# Mutating a nanobody against S23 ribosomal protein

The target is S23 ribosomal protein from Prevotellaceae: MNSKDYTFCFESIIAWQKAHAFVLLVYQITKLFPDEERFGLTSQFRRAAVSIEANIAEGYKKVGRQDKLRFMNIAQGSLEECRDYIILSRDLNYINRDQFHLLYDSITEASKLLNAYCNGIINNRALEQKI

The starting nanobody, numbered sequentially along its chain, is: EVQLVESGGGLVQPGRSLTLSCAASGFTISDNILGWYRQAPGKQRELVAAILFEITHYADSVKGRFTISRDNAKNSIYLQMNSLRPEDTALYYCAATDFGSGRTYWGQGTQVTVSS

A model of the two together, with the target as the first chain:
Amino acid sequence: MNSKDYTFCFESIIAWQKAHAFVLLVYQITKLFPDEERFGLTSQFRRAAVSIEANIAEGYKKVGRQDKLRFMNIAQGSLEECRDYIILSRDLNYINRDQFHLLYDSITEASKLLNAYCNGIINNRALEQKI
Amino acid sequence: EVQLVESGGGLVQPGRSLTLSCAASGFTISDNILGWYRQAPGKQRELVAAILFEITHYADSVKGRFTISRDNAKNSIYLQMNSLRPEDTALYYCAATDFGSGRTYWGQGTQVTVSS
Repeated sequence: MNSKDYTFCFESIIAWQKAHAFVLLVYQITKLFPDEERFGLTSQFRRAAVSIEANIAEGYKKVGRQDKLRFMNIAQGSLEECRDYIILSRDLNYINRDQFHLLYDSITEASKLLNAYCNGIINNRALEQKI
Repeated sequence: EVQLVESGGGLVQPGRSLTLSCAASGFTISDNILGWYRQAPGKQRELVAAILFEITHYADSVKGRFTISRDNAKNSIYLQMNSLRPEDTALYYCAATDFGSGRTYWGQGTQVTVSS
């Protein structure tokens, strides 16, 4: 069945899908963080993670290449902020080895796909594609 | 009571395959971190593979040869090991991190020996 439940198309963006998978990992793994971090690292990590996917979705609806790229750059910045938090969480002993690798592999894949999406916008491919 | 019981180990020739199984009881494996570790004699325990949701991680030494999976209905975790090599010889443990308790549980291990 060729359902078009994703008529807005940002759900079809592979970079968004990978960012979303990463957000889900962050929410699950940060459940193990100390309660004292509830309004600290837990909150900051989750906010930065959500910012990745939210900015991809927002940029999808912007008119013009430059506006789209501005939101993608914000998403890229939030992604690197999350990479910092993954390393910090490991060094604070909040996550163990398997948790670190799950997060790091996921964010690396999201980063690769976000960079590819940006390159598509720069080359005017996303603006020229018809659905 | 949480238990993880591994099975499926044995002696195999290089190039052959094995499937390890880990039956979990006392908690539901869905939404928890699940992993396989191994320890060769005289070496430190190392992570082989891990899974949470649909996201997996594999050690570089096994990537492309091993596949972690789970069956939520059977509450079981699997490791499909293909193209086995002598350096894969180790005691293999399954492990689960239960987010409800915050604890990581370990099985007793199953021996895998790869030799001619």

Nothing here is measured in an experiment; structures and binding outcomes alike are computational predictions.

## I33W/L52N

The starting design is the first parent. Its Ile33, in CDR1, rests on target Gln99 and Leu102, and its Leu52, in CDR2, on target Leu25, Gln28 and Ile29. How does I33W/L52N look for binding?

Poor; predicted binding deteriorates, and the parent stays. The mutant cannot be placed reliably. Tryptophan may be too bulky, or asparagine too polar for a greasy patch.

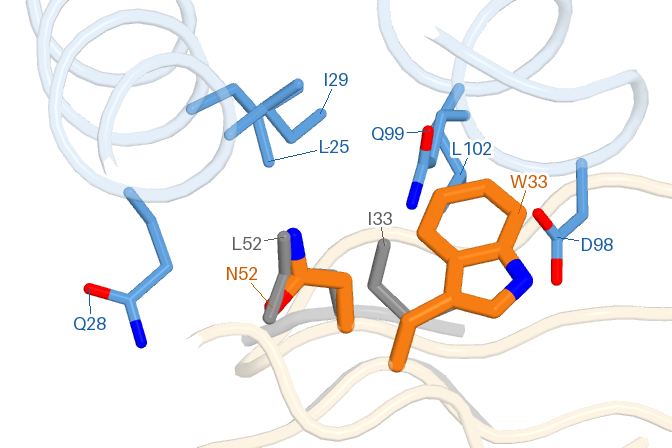
I33W/L52N laid onto the parent's pose near target Leu25, Ile29 and Leu102, with old side chains gray, new ones orange and target residues blue. These views use one predicted model apiece and draw its polar contacts as dashes; the discussion ignores those that don't recur across predictions.

## F99K

Binder Phe99, in CDR3, lies against target Gln28, Ile29 and Leu32. What verdict describes the predicted binding consequence of F99K?

Decline. The mutant has no dependable pose and is dropped. A charge probably sits badly beside those aliphatic side chains.

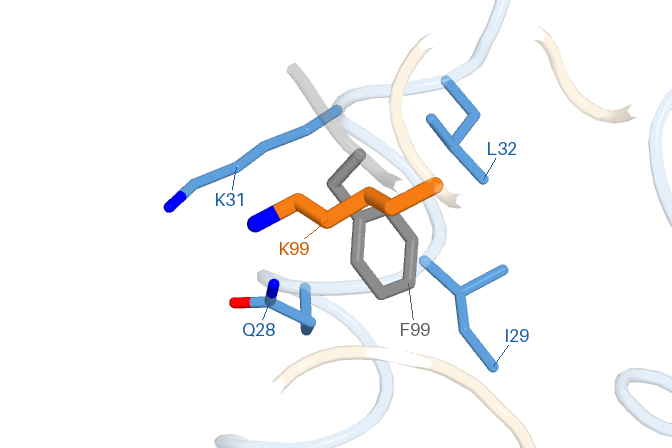
F99K beside target Gln28, Ile29, Lys31 and Leu32.

## I51E/F99E

Glutamate replaces both binder Phe99 and Ile51, a CDR2 residue that grazes target Leu102. Would I51E/F99E be expected to raise or lower binding?

Lower it, most likely, so neither mutation is kept. The pose is uncertain, and either new charge could be responsible.

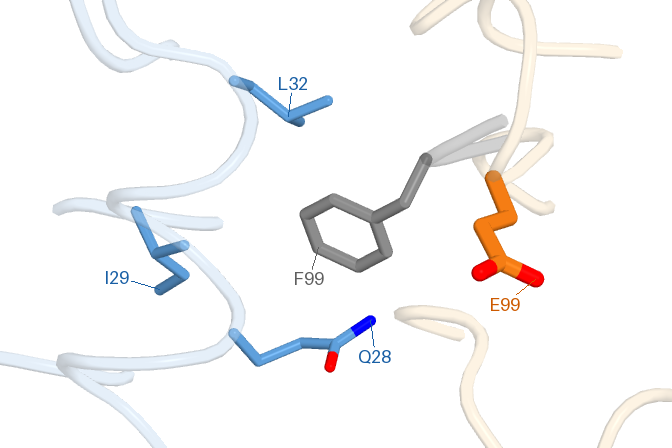
F99E beside target Gln28, Ile29 and Leu32.

## A50Y

Binder Ala50, in CDR2, sets its methyl group against target Leu102. How does A50Y fare compared with the parent?

It is predicted to fare worse, and alanine stays. No clear binding mode emerges, but a large ring may not fit here.

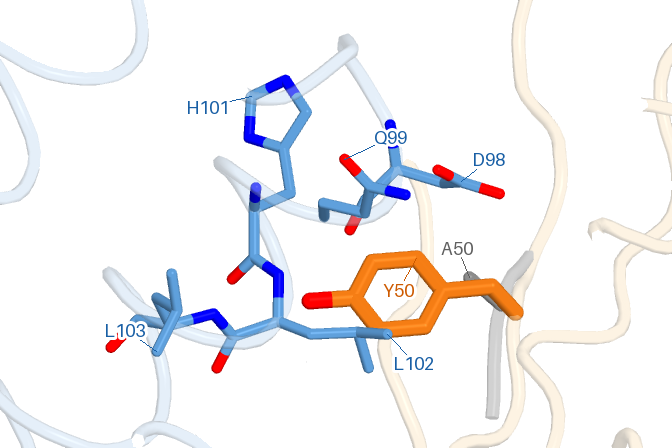
A50Y laid onto the parent's pose near target Asp98, Gln99 and Leu102.

## T97S

Binder Thr97, in CDR3, only brushes target Leu32, Asn96 and Gln99. How does T97S look for binding?

Poor; modelled binding weakens, and threonine is retained. The mutant's placement is unreliable, and such faint contacts do not explain the loss.

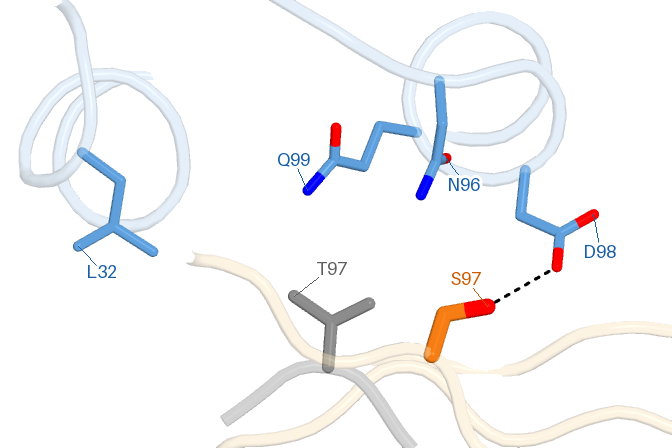
T97S beside target Leu32, Asn96 and Gln99.

## I51R/F53I/F99R

Binder Ile51 and Phe99 become arginines, while isoleucine replaces Phe53, a CDR2 residue covering target Leu24, Leu25 and Gln28. What is the predicted effect on binding?

Decline, and the parent stands. Without a trustworthy pose the cause stays open, although charge at binder position 99 is again a suspect.

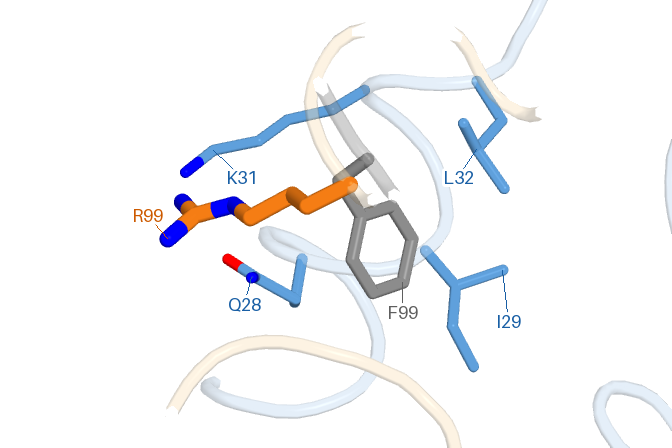
F99R laid onto the parent's pose near target Gln28, Ile29 and Leu32.

## I33F/I55M

Binder Ile33 meets target Gln99 and Leu102, and binder Ile55, in CDR2, meets target Leu25 and Ser106. Would I33F/I55M be expected to raise or lower binding?

Raise it, by a wide margin, and this mutant becomes the parent. Both positions keep their partners, while Phe33 adds target Asp98 and Met55 adds target Leu102 and Asp105. Binder Leu52 and His57 now reach target Leu102 as binder Ala50 eases off it, and framework Tyr37 settles against target Asp98. Fuller burial of that leucine may explain the gain, though neither mutation can be credited alone.

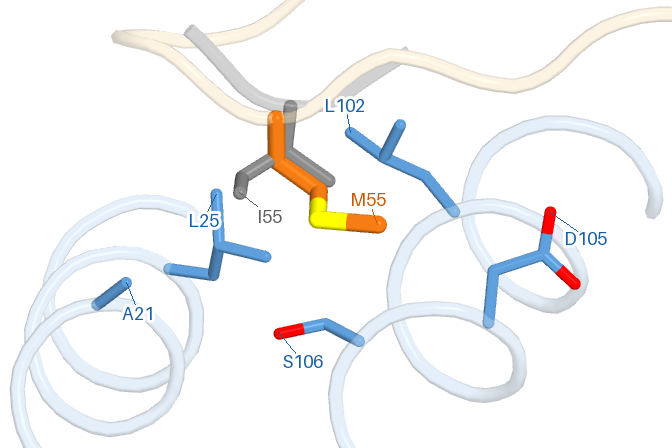
I55M beside target Leu25, Leu102, Asp105 and Ser106.

## G102K

Binder Gly102, in CDR3, scarcely reaches target Leu32. How does G102K fare against the parent?

It fares better in the prediction and is carried forward. The lysine lies along target Leu32 and forms a salt bridge with target Asp35. Its hydrocarbon stem and charged tip appear to suit a greasy spot bordered by an acid.

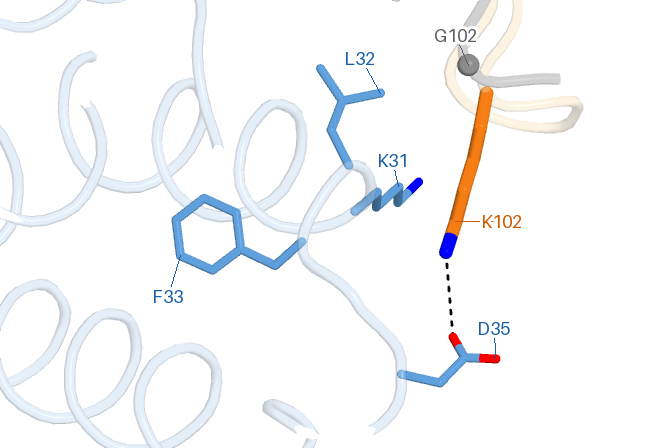
G102K beside target Leu32, Phe33 and Asp35.

## F33L/F99M

The parent's Phe33 covers target Asp98, Gln99 and Leu102, and its Phe99 covers target Gln28, Ile29, Lys31 and Leu32. How does F33L/F99M look for binding?

Very poor; predicted binding falls steeply, and the pair is discarded. Leu33 retains only target Gln99, and Met99 loses target Lys31. Binder Tyr37, Leu52 and Thr97 also lose packing, suggesting that the interface loosens beyond the mutated sites.

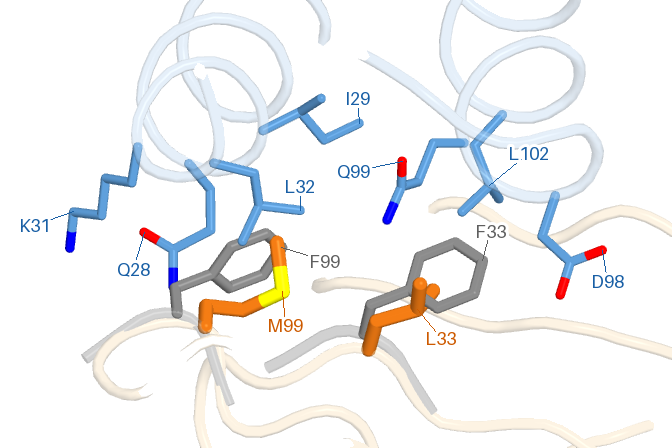
F33L/F99M beside target Lys31, Leu32, Gln99 and Leu102.

## F53L/M55A/F99T

Three binder side chains shrink: Phe53 over target Leu24, Leu25 and Gln28, Met55 between target Leu25 and Leu102, and Phe99 near target Leu32. Which word sums up the predicted binding consequence?

Improvement, making this the new parent. Leu53 keeps the same partners, Ala55 holds target Leu25 and Leu102 but loses Asp105 and Ser106, and Thr99 keeps only target Lys31 and Leu32. Binder Leu52 gains packing against target Gln28, to which binder Asp31 loses a backbone hydrogen bond. Binder Lys102 gains a hydrogen bond to the backbone of target Phe33. Smaller residues may let the loops seat better, but their separate effects are unknown.

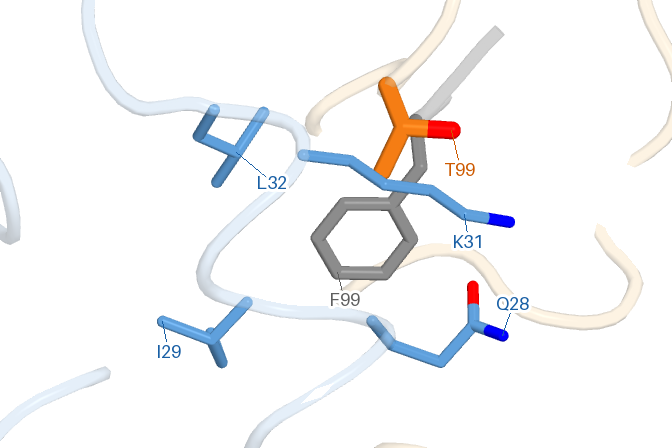
F99T beside target Gln28, Ile29, Lys31 and Leu32.

## A55I/K102R

Binder Ala55 touches target Leu25 and Leu102, while binder Lys102 engages target Leu32, Phe33 and Asp35. Should A55I/K102R be expected to raise or lower binding?

Lower it, most likely, so the parent remains. Ile55 meets the same leucines, and Arg102 keeps lysine's interactions while adding a hydrogen bond to the backbone of target Lys31. The contacts do not account for the decline.

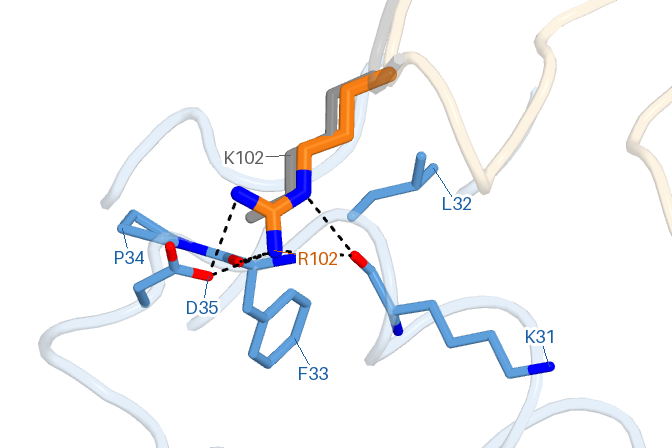
K102R beside target Lys31, Leu32, Phe33 and Asp35.

## F33I/H57Y/T97S

Binder His57, in CDR2, leans on target His101 and Leu102 and hydrogen-bonds to Asp105. It changes along with binder Phe33 and Thr97, the latter now against target Leu32. How does F33I/H57Y/T97S fare?

Far worse, by prediction, and it is set aside. Ile33 holds only target Gln99, Tyr57 loses the hydrogen bond, and Ser97 leaves target Leu32. Target Leu102 gains binder Ala50 but loses binder positions 33, 52, 55 and 57, probably a costly exchange.

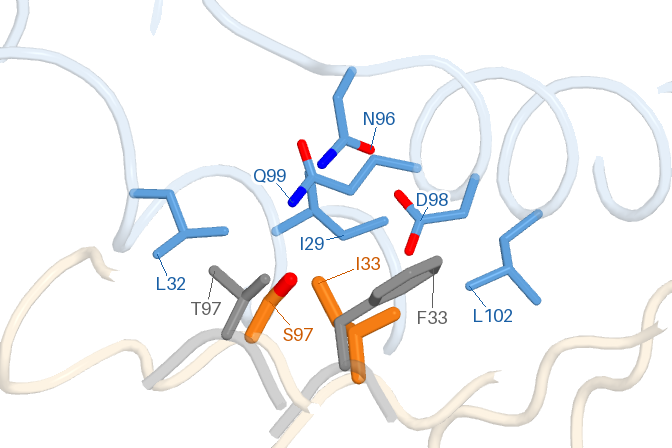
F33I/T97S beside target Leu32, Asp98, Gln99 and Leu102.

## F33Y/A50L/K102I

Binder Phe33 presses on target Leu102, which binder Ala50 merely skims, and binder Lys102 pairs with target Asp35. How does F33Y/A50L/K102I look for binding?

Very poor; computed binding drops sharply, and nothing is kept. Tyr33 hydrogen-bonds to target Asn96 and gives up Asp98 and Leu102, which binder Leu50 now touches. Ile102 finds no stable partner, and framework Tyr37 and Leu47 lose packing against target Asp98. The losses seem to outweigh the gains, which include a hydrogen bond from binder Thr99 to target Gln28.

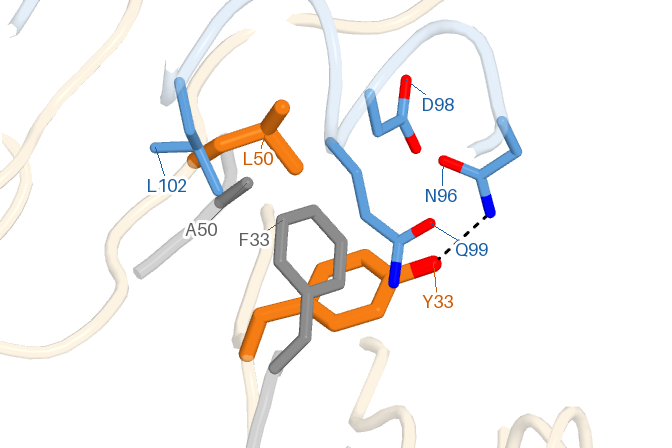
F33Y/A50L beside target Asn96, Asp98, Gln99 and Leu102.

## L53D/T97I/D98R

Binder Leu53 sits on target Leu24, Leu25 and Gln28. In CDR3, Thr97 contacts target Leu32, which binder Asp98 only grazes. What does L53D/T97I/D98R bring to predicted binding?

Decline, and a large one, leaving the parent in place. No convincing pose results. Aspartate against two leucines is a plausible cause, though the CDR3 mutations may contribute.

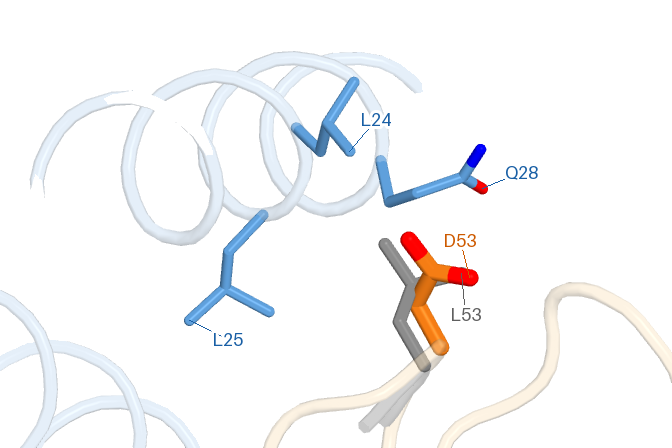
L53D beside target Leu24, Leu25 and Gln28.

## F33L/H57Y/R103T

Binder Phe33 and His57 both touch target Leu102, whereas Arg103, in CDR3, has no lasting target contact. Would F33L/H57Y/R103T be expected to raise or lower binding?

Lower it greatly, so the mutant is dropped. Leu33 reaches only target Gln99, Tyr57 lacks the hydrogen bond to target Asp105, and Thr103 remains unengaged. Binder Leu52 and Ala55 leave target Leu102 as binder Ala50 meets it, hinting that the phenyl ring supports its neighbors' packing.

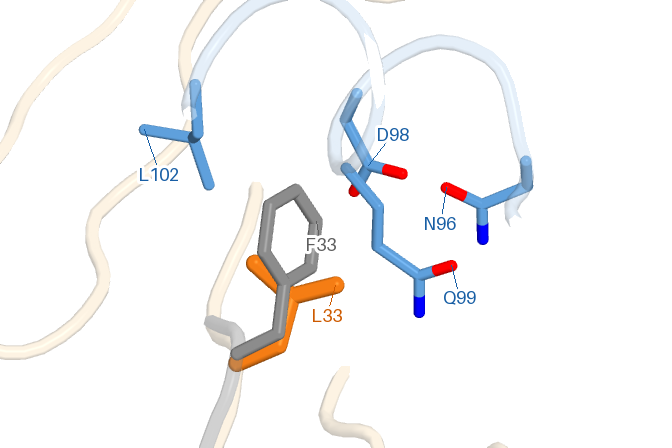
F33L beside target Asp98, Gln99 and Leu102.

## F33T/K102L

These mutations replace the binder's ring on target Leu102 and its lysine beside target Asp35. How does F33T/K102L fare compared with the parent?

It is predicted to fare much worse and is not adopted. Thr33 hydrogen-bonds to target Gln99, and the new leucine touches target Tyr94. Binder Asp31 and Ala50 gain contacts, but these apparently cannot make up for the lost salt bridge and thinner packing around target Leu102.

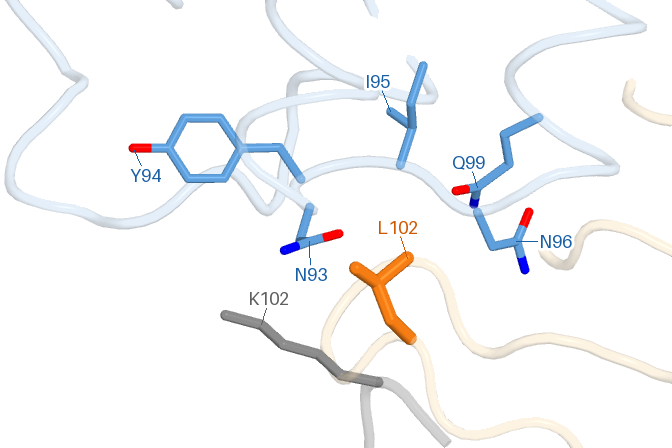
K102L near target Asn93, Tyr94 and Asn96, with the parent laid onto the mutant's pose.

## A50G/L52F/D98R

Binder Leu52 nestles among target Leu25, Gln28, Ile29 and Leu102, while binder Ala50 and Asp98 make only glancing contacts. How does A50G/L52F/D98R look for binding?

Very poor; predicted binding deteriorates badly, and the parent is retained. The pose is unresolved. Phenylalanine may overfill the leucine's niche, though glycine's flexibility or the charge reversal could also matter.

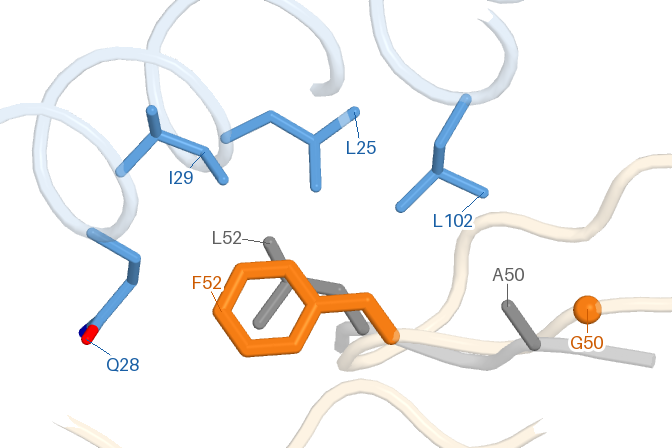
A50G/L52F beside target Leu25, Gln28, Ile29 and Leu102.

## F33I/L52Y/K102G

Binder Phe33 and Leu52 share target Leu102, and binder Lys102 bridges to target Asp35. What word captures the predicted binding consequence of F33I/L52Y/K102G?

Decline, a steep one, so the parent stays. The mutant cannot be positioned with confidence. It presumably forfeits the ring's packing and the salt bridge, and tyrosine may crowd binder position 52.

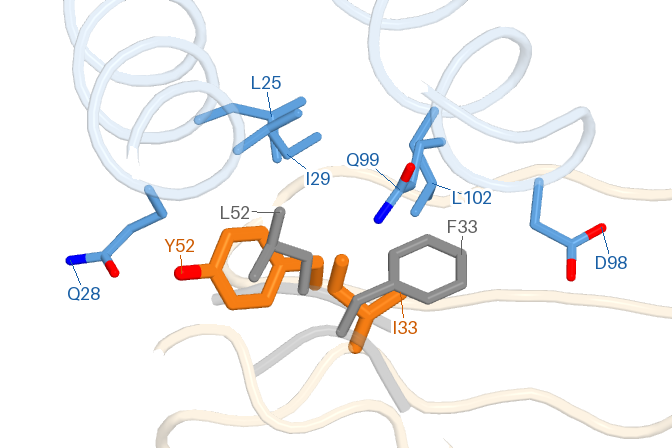
F33I/L52Y beside target Leu25, Ile29, Gln99 and Leu102.

## What this target wants from a binder

The best design carries I33F/F53L/I55A/F99T/G102K. Its interface is modelled with confidence, and it is predicted to bind far better than the start.

Its sequence is: EVQLVESGGGLVQPGRSLTLSCAASGFTISDNFLGWYRQAPGKQRELVAAILLEATHYADSVKGRFTISRDNAKNSIYLQMNSLRPEDTALYYCAATDTGSKRTYWGQGTQVTVSS

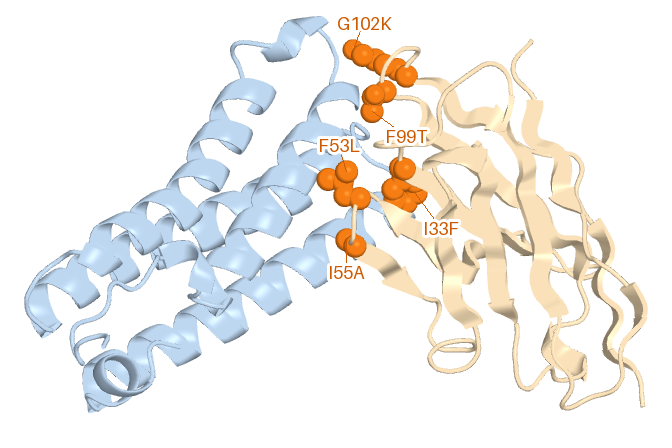
The final complex, with the target pale blue, the binder pale orange and side chains that differ from the start as orange spheres.

The predictions favor close hydrophobic packing over target Leu25, Ile29 and Leu102, supplied by binder Phe33 and Leu52, with Leu53 and a small Ala55 alongside. They also favor a lysine at binder position 102, which spans target Leu32 to reach Asp35 and is the only gain shown by a single mutation. Binder Thr97 and Thr99 help cover target Leu32. Two more target acids take hydrogen bonds, Asp105 from binder His57 and Asp98 from binder Tyr37.

On the binder, the predictions argue against charge at positions 53 and 99, bulk at 50, polar or aromatic residues at 52, serine at 97, and each tested replacement of Phe33. Most of these warnings come from combined mutations and so remain inferences. Overall, a snug fit seems to count for more than larger side chains or extra hydrogen bonds.